Researcher: The target is a putative metal-dependent hydrolase from a Trueperaceae bacterium.

Its sequence is: MPETYPIGRLTLPASLDLGAVMTAIDRIEALPSVLTAALDGCADLDHPIREGAWTIRQLTHHVADSHMNAFARTKLALTVDGPTVLTYDEVAWSRSADAALPVEPSLALLGGLHRRWVELLRSLGPAELERPWHVPDKPVTYQLWRLPLVYGWHGDHHVAQIERAREHFGI

The starting design, a 66-residue minibinder, is: QEASDSMDEFFYDLGREYYDKARALRDAGGDPEEVRQLLANAYFFFMMAILHGSNPEIARRARDYL

What does the site look like?

Modeller: Every structure and binding outcome here is computed, and none is measured. The site combines target helix residues, including R73, E90, V150 and W153, with loops carrying Y5 to A14, R50, W54, V85 to D89, and W133 to Y142. The binder meets it mainly through its first two helices and neighbouring loops.

Researcher: Is M7I expected to enhance or reduce affinity?

Modeller: It is expected to reduce it greatly. Binder M7, in the first helix, rests against target W153 and H154 while its backbone hydrogen-bonds to E90. With isoleucine, no reliable bound arrangement emerges. A shorter, beta-branched side chain may fit poorly where flexible methionine settles against aromatic rings. The starting design remains the current lead.

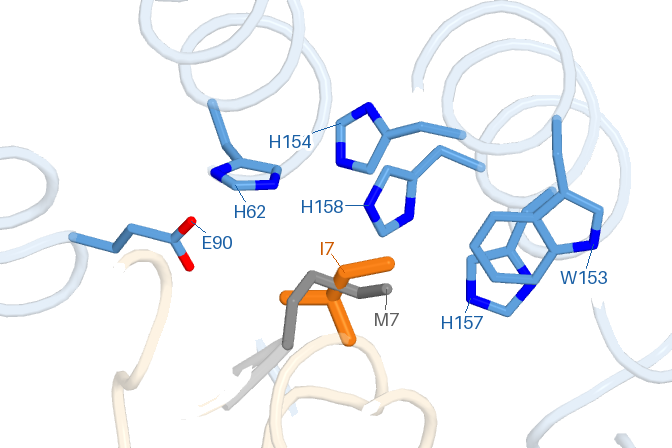
M7I near target E90, W153 and H154, with the old side chain gray, the new one orange and target residues blue. The close-ups each come from a single predicted structure, whose polar contacts are dashed; a bond that most other predictions lack is treated as absent in the text.

Researcher: How would you classify Q37H/L66Q: enhancing, neutral or detrimental?

Modeller: Neutral, by prediction. In the binder's second helix, histidine 37 touches target A14 just as glutamine does. At the binder's C-terminus, residue 66 trades contact with target K138 for a hydrogen bond to Y142. The exchange may simply balance out, and neither change is carried forward.

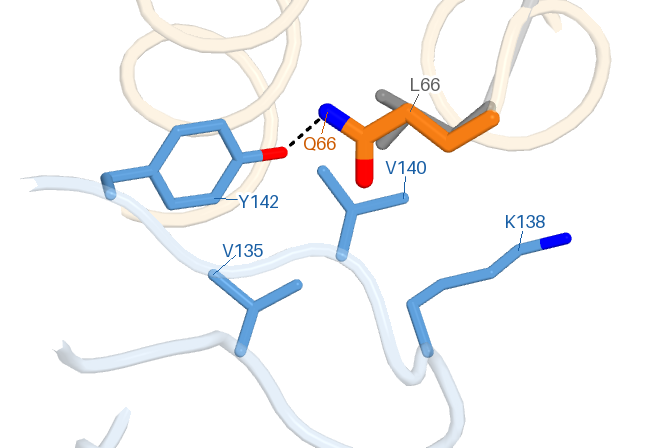
L66Q beside target K138, V140 and Y142.

Researcher: How does the F10Y/D64S variant compare with the current lead in affinity?

Modeller: It is predicted to outperform it, and becomes the current lead. Binder residue 10, in the first helix, keeps its ring against target Y5, R9 and W153, and now also hydrogen-bonds to the backbone of target L10. Binder residue 64, in the third helix, has no lasting contact either way. The added hydroxyl is the likelier explanation, but no variant separates the two changes.

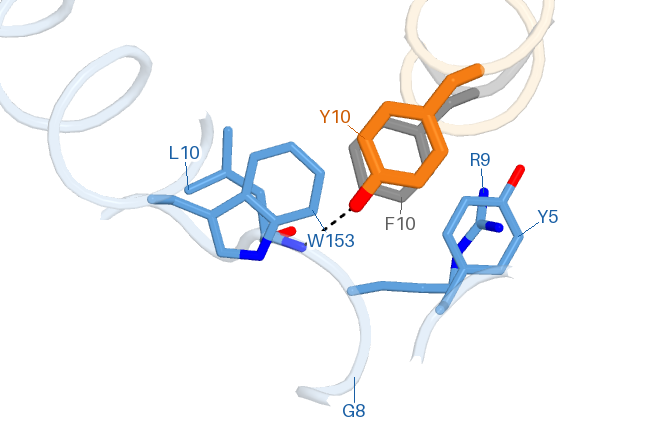
F10Y among target Y5, R9, L10 and W153.

Researcher: Would you keep A3T or drop it?

Modeller: Either would do, as predicted binding hardly shifts. Alanine 3, in the binder's opening loop, makes no consistent contact, and threonine only grazes target G52 and A53. Binder M47 also picks up target H134, without evident benefit. The current lead keeps its alanine.

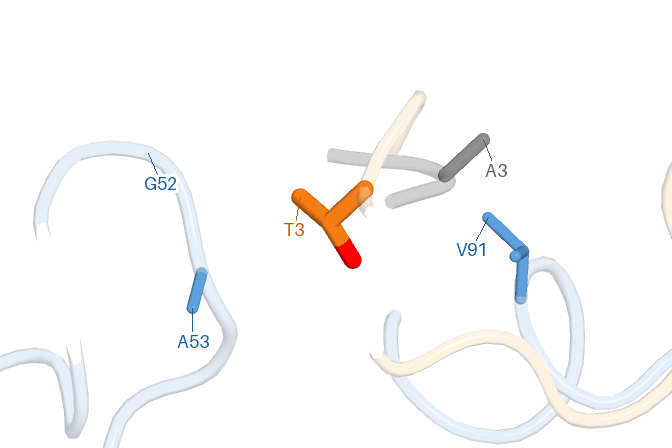
A3T near target G52, A53 and V91.

Researcher: Suppose I say A3T/M47Q would impair recognition of the target. True?

Modeller: True, recognition is predicted to suffer, so the pair is dropped. Binder T3 skims target R50 and G52, while glutamine 47, in the second helix, lies against target V135 and Y142 as methionine does. Binder D5, M7 and Y10 even gain contacts. Placing an amide against a nonpolar surface can be costly, but the contacts don't explain this loss.

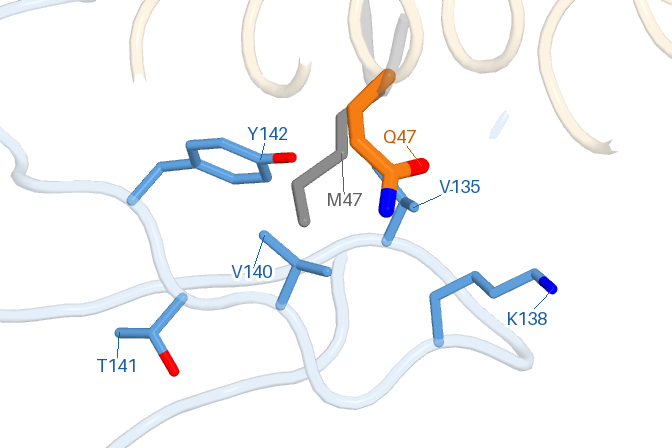
M47Q beside target V135, V140 and Y142.

Researcher: Should Y10W/L14D raise or lower affinity?

Modeller: It is expected to lower it sharply, leaving no dependable model of the complex. In the current lead, binder Y10 fits against target Y5, R9 and W153, and L14, a helical turn along, leans on target R9. Tryptophan may be too bulky and lacks the hydroxyl, while aspartate removes nonpolar surface and is a poor helix former. Either could be responsible.

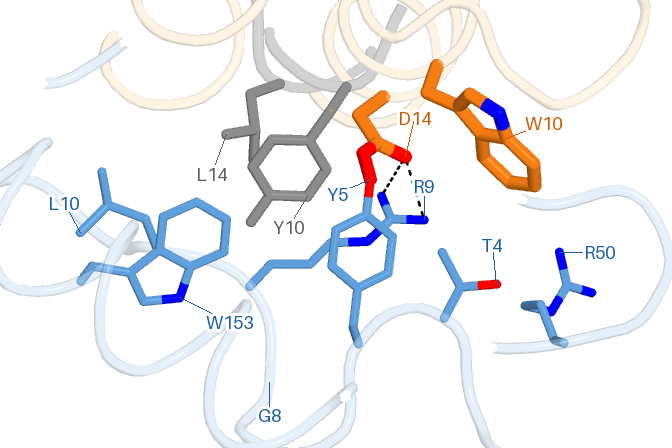
Y10W/L14D near target Y5, R9, L10 and W153.

Researcher: Classify M47Q on its own: enhancing, neutral or detrimental?

Modeller: Neutral in the predictions, so methionine stays. Glutamine preserves the contacts with target V135 and Y142 and adds a hydrogen bond to the latter, while binder M48 reaches target W133. An amide is therefore tolerated here. Since A3T alone is also neutral, neither change by itself accounts for their poorer showing together.

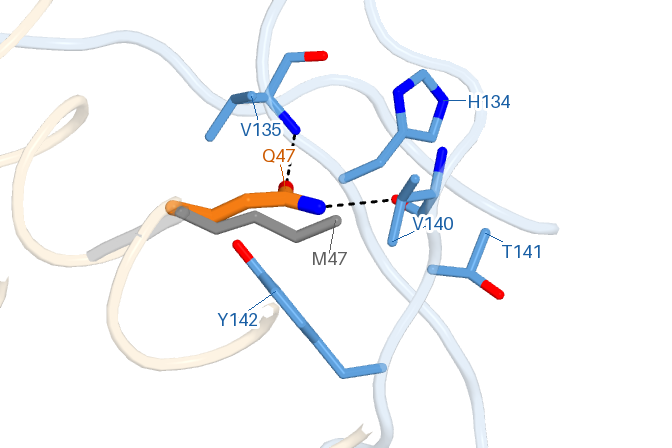
M47Q with target H134, V135 and Y142.

Researcher: I would like to know how E17D compares with the current lead.

Modeller: It matches it closely in computed affinity and is not adopted. Binder E17, in the first helix, forms a salt bridge with target R9, which the shorter aspartate scarcely reaches. Binder Y10 also loses touch with that arginine, while binder S4 gains a hydrogen bond to target R50. Perhaps the bridge is worth little, or the new bond offsets it.

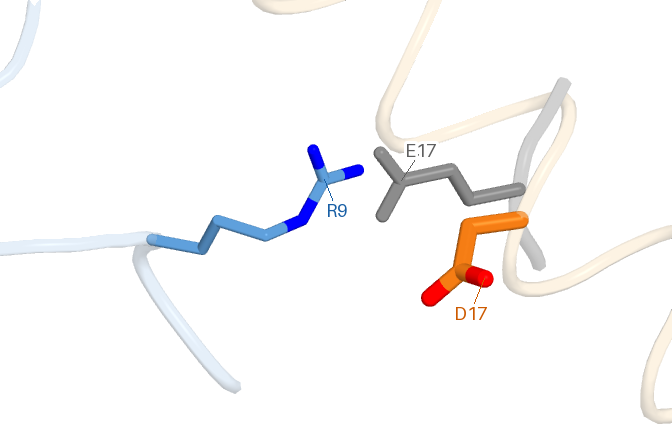
E17D next to target R9.

Researcher: Is F45V/L51Q one to keep or to drop?

Modeller: Modelled binding is about the same either way, so the current lead stands. Both positions are in the binder's second helix. F45 covers target L10 and L12, whereas valine only brushes L12. Glutamine 51 gives up leucine's contacts with target T87, W133 and V135, but hydrogen-bonds to R73 and retains the backbone pairing with Y88. A neutral total could hide opposing effects.

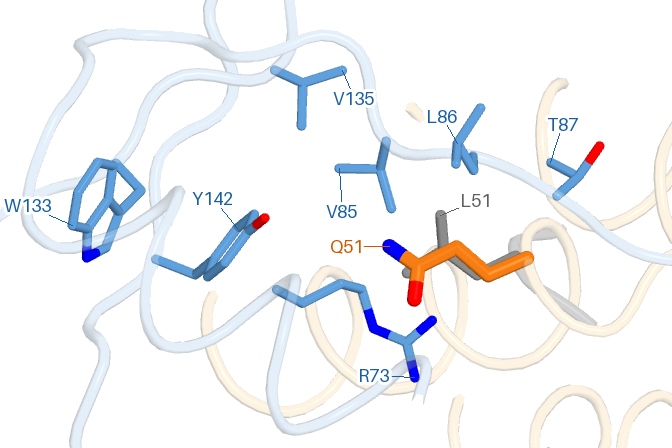
L51Q among target R73, V85, W133 and V135.

Researcher: F45V alone would impair recognition. Is that true?

Modeller: True, predicted recognition weakens. Valine again loses target L10 and hardly reaches L12, and binder L14 comes away from target R9. Gains at binder S6, M7 and H52 do not make up for it. Valine is probably too small for this leucine patch, and the comparison suggests that L51Q compensates in the paired variant.

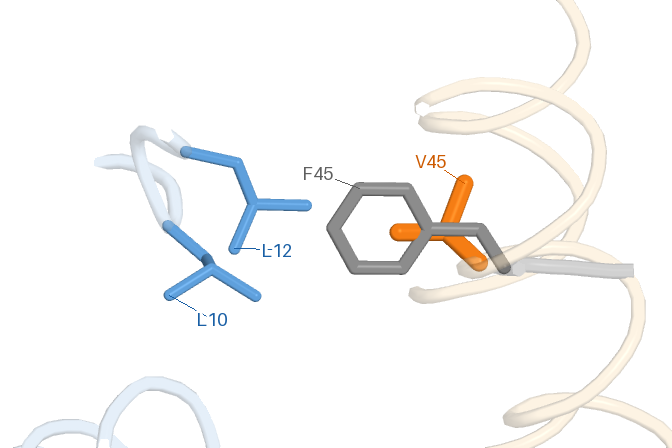
F45V facing target L10 and L12.

Researcher: Do you expect Q37I/L66I to strengthen or weaken binding?

Modeller: It is expected to weaken it. The isoleucines keep the same partners, target A14 for binder residue 37 and target K138 for residue 66. Elsewhere, binder N41 loses its contact with target L12 and its hydrogen bond to the P13 backbone, and binder D8 comes close to the similarly charged target E90. The cost may be indirect, and cannot be assigned to either change.

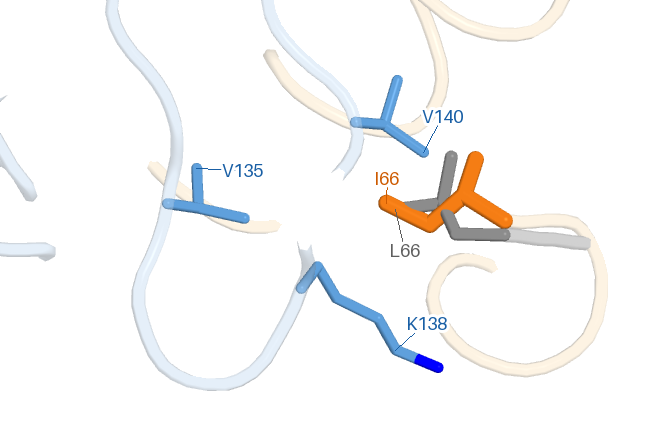
L66I near target V135, K138 and V140.

Researcher: Where does F44G/M47R fall: enhancing, neutral or detrimental?

Modeller: Severely detrimental, by prediction, with no trustworthy placement of the binder. Binder F44 extends from the second helix to target L12, Y142, R146 and V150. Glycine removes that whole side chain and tends to loosen helices, while arginine 47 would bring a charge beside target V135 and Y142. Both are plausible causes.

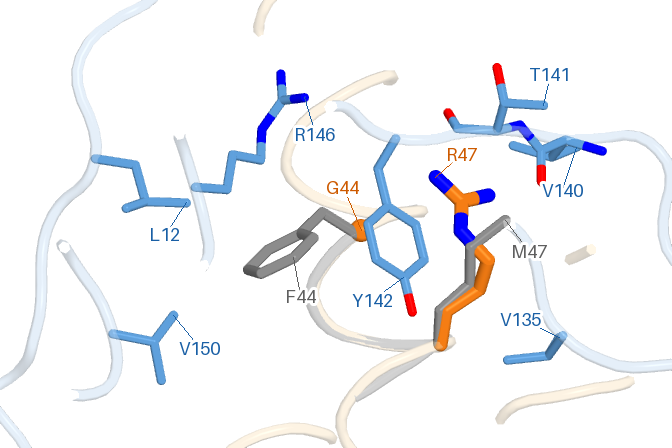
F44G/M47R laid onto the earlier design's pose, with target L12, V135, Y142, R146 and V150.

Researcher: How does F45L/G53P measure up against the current lead?

Modeller: It surpasses it in predicted affinity, and both changes are carried forward. Leucine 45 keeps contact with target L12, and binder L14 takes up target L10. In the loop after the binder's second helix, proline 53 replaces glycine's backbone hydrogen bond to target Y88 with packing against T87 and Y88. Binder H52 switches its hydrogen bonding from target E90 and Y151 to R73. Proline may stiffen the loop, and leucine reaches further than valine, but their shares are unresolved.

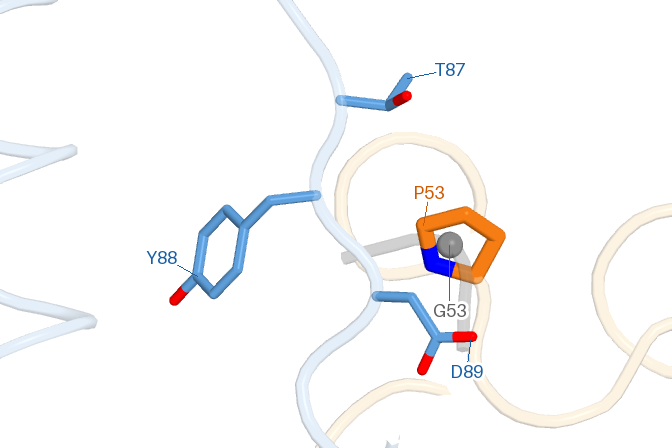
G53P alongside target T87, Y88 and D89.

Researcher: Would you retain A3F/Y43T or discard it?

Modeller: It makes little difference to computed binding, so the current lead stays. Binder residue 3 goes from grazing target G52 to lying against Y5 and R9. Threonine 43, in the second helix, keeps the backbone hydrogen bond to target Y142 and adds packing with V140 and Y142. Extra contacts alone evidently don't guarantee a better design.

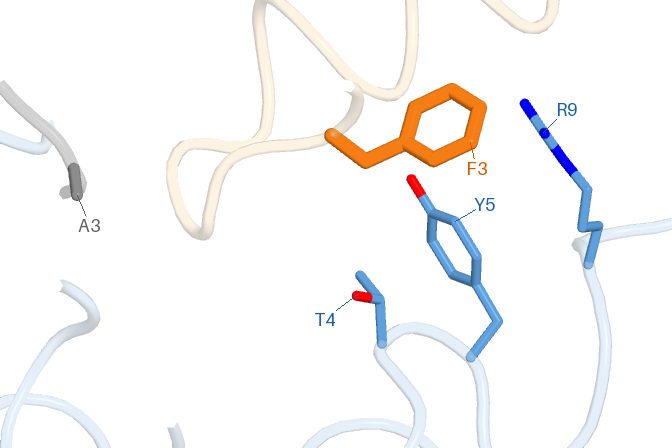
A3F near target T4, Y5 and R9, with the old binder laid onto the new pose.

Researcher: True or false: D5A/E17Q would impair recognition?

Modeller: True, and the predicted damage is large, with no convincing bound structure. Binder D5, in the opening loop, nestles against target I49 and W54, forms a salt bridge with R50 and hydrogen-bonds to the W54 backbone. Alanine removes its carboxylate, while glutamine 17 removes the charge facing target R9. Because E17D loses that bridge harmlessly, I suspect D5A, though it is not isolated.

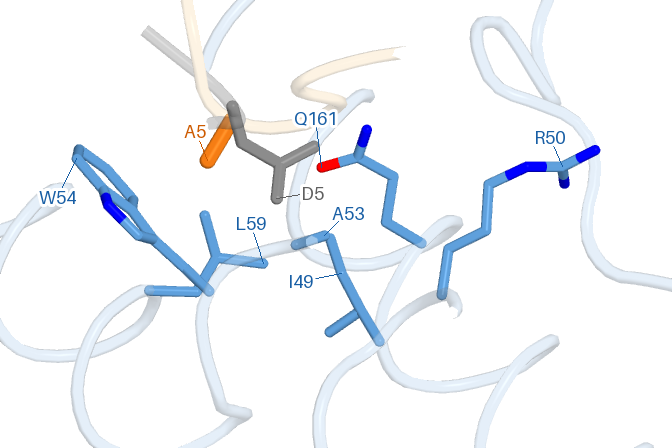
D5A among target I49, R50, A53 and W54.

Researcher: Is N41L likely to enhance affinity or reduce it?

Modeller: It is expected to enhance it, and this variant becomes the current lead. Binder N41, in the second helix, touches target L12 and hydrogen-bonds to R146 and the P13 backbone. Leucine gives up those bonds and sits against target T11 and L12. The first helix adjusts too: binder Y10 exchanges target R9 for H157, binder E17 bonds to target Y5, and binder Y18 moves its hydrogen bond from the backbone of target L12 to L10. Asparagine's bonds may barely repay the cost of shedding water, making nonpolar contact the better bargain.

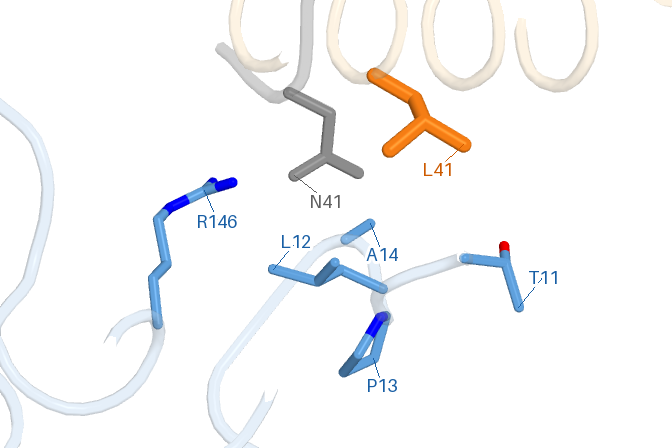
N41L beside target T11, L12, P13 and R146.

Researcher: How would you class the effect of F44Y/L51D on affinity?

Modeller: Strongly detrimental in the predictions, which give no credible complex. Binder F44 is surrounded by target L12, W133, Y142, R146 and V150, where an added hydroxyl may lack room. Binder L51 meets target V85, W133 and V135. Glutamine is tolerated there in an earlier pair, but aspartate is shorter and would bury a charge. Either change could do the harm.

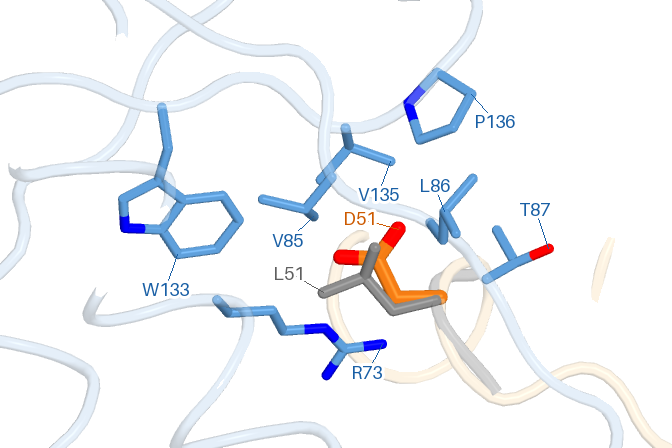
L51D laid onto the earlier design's pose, with target R73, V85, W133 and V135.

Researcher: Which design is best overall?

Modeller: The one carrying F10Y/N41L/F45L/G53P/D64S. It is predicted to bind far better than the starting design, with a confidently modelled interface.

Its sequence is: QEASDSMDEYFYDLGREYYDKARALRDAGGDPEEVRQLLALAYFLFMMAILHPSNPEIARRARSYL

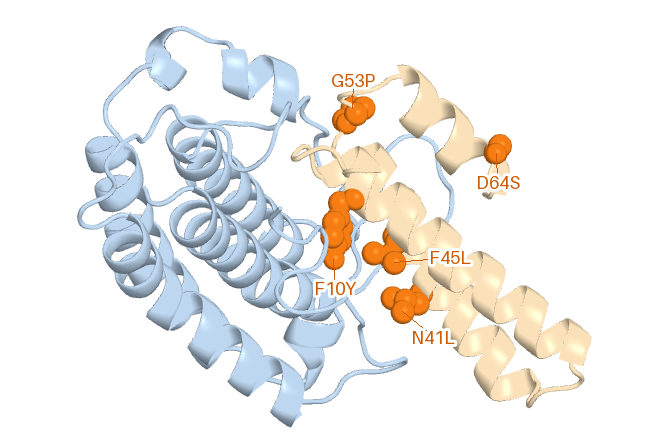
The final complex, with the target pale blue, the binder pale orange and side chains that differ from the start as orange spheres.

Researcher: What does this target want from a binder?

Modeller: The predictions favor a nonpolar core with polar anchors around it. Near the binder's N-terminus, they favor aspartate at 5 for target R50 and W54, methionine at 7 for target W153 and H154, and tyrosine at 10 beside target Y5. Along the second helix, they favor leucine at 41 and phenylalanine at 44 around target L12, and an uncharged residue such as leucine at 51, its backbone paired with target Y88. Leucine at 45 and proline at 53 do well together. Binder positions 3, 17 and 47 each tolerate a modest change.

Single changes argue against isoleucine at 7 and valine at 45. Paired changes warn, less specifically, against removing the acid at 5, enlarging residue 10, altering the ring at 44, or placing charges at 14, 47 or 51. Combinations need their own check, since changes predicted to be harmless separately can cost affinity together.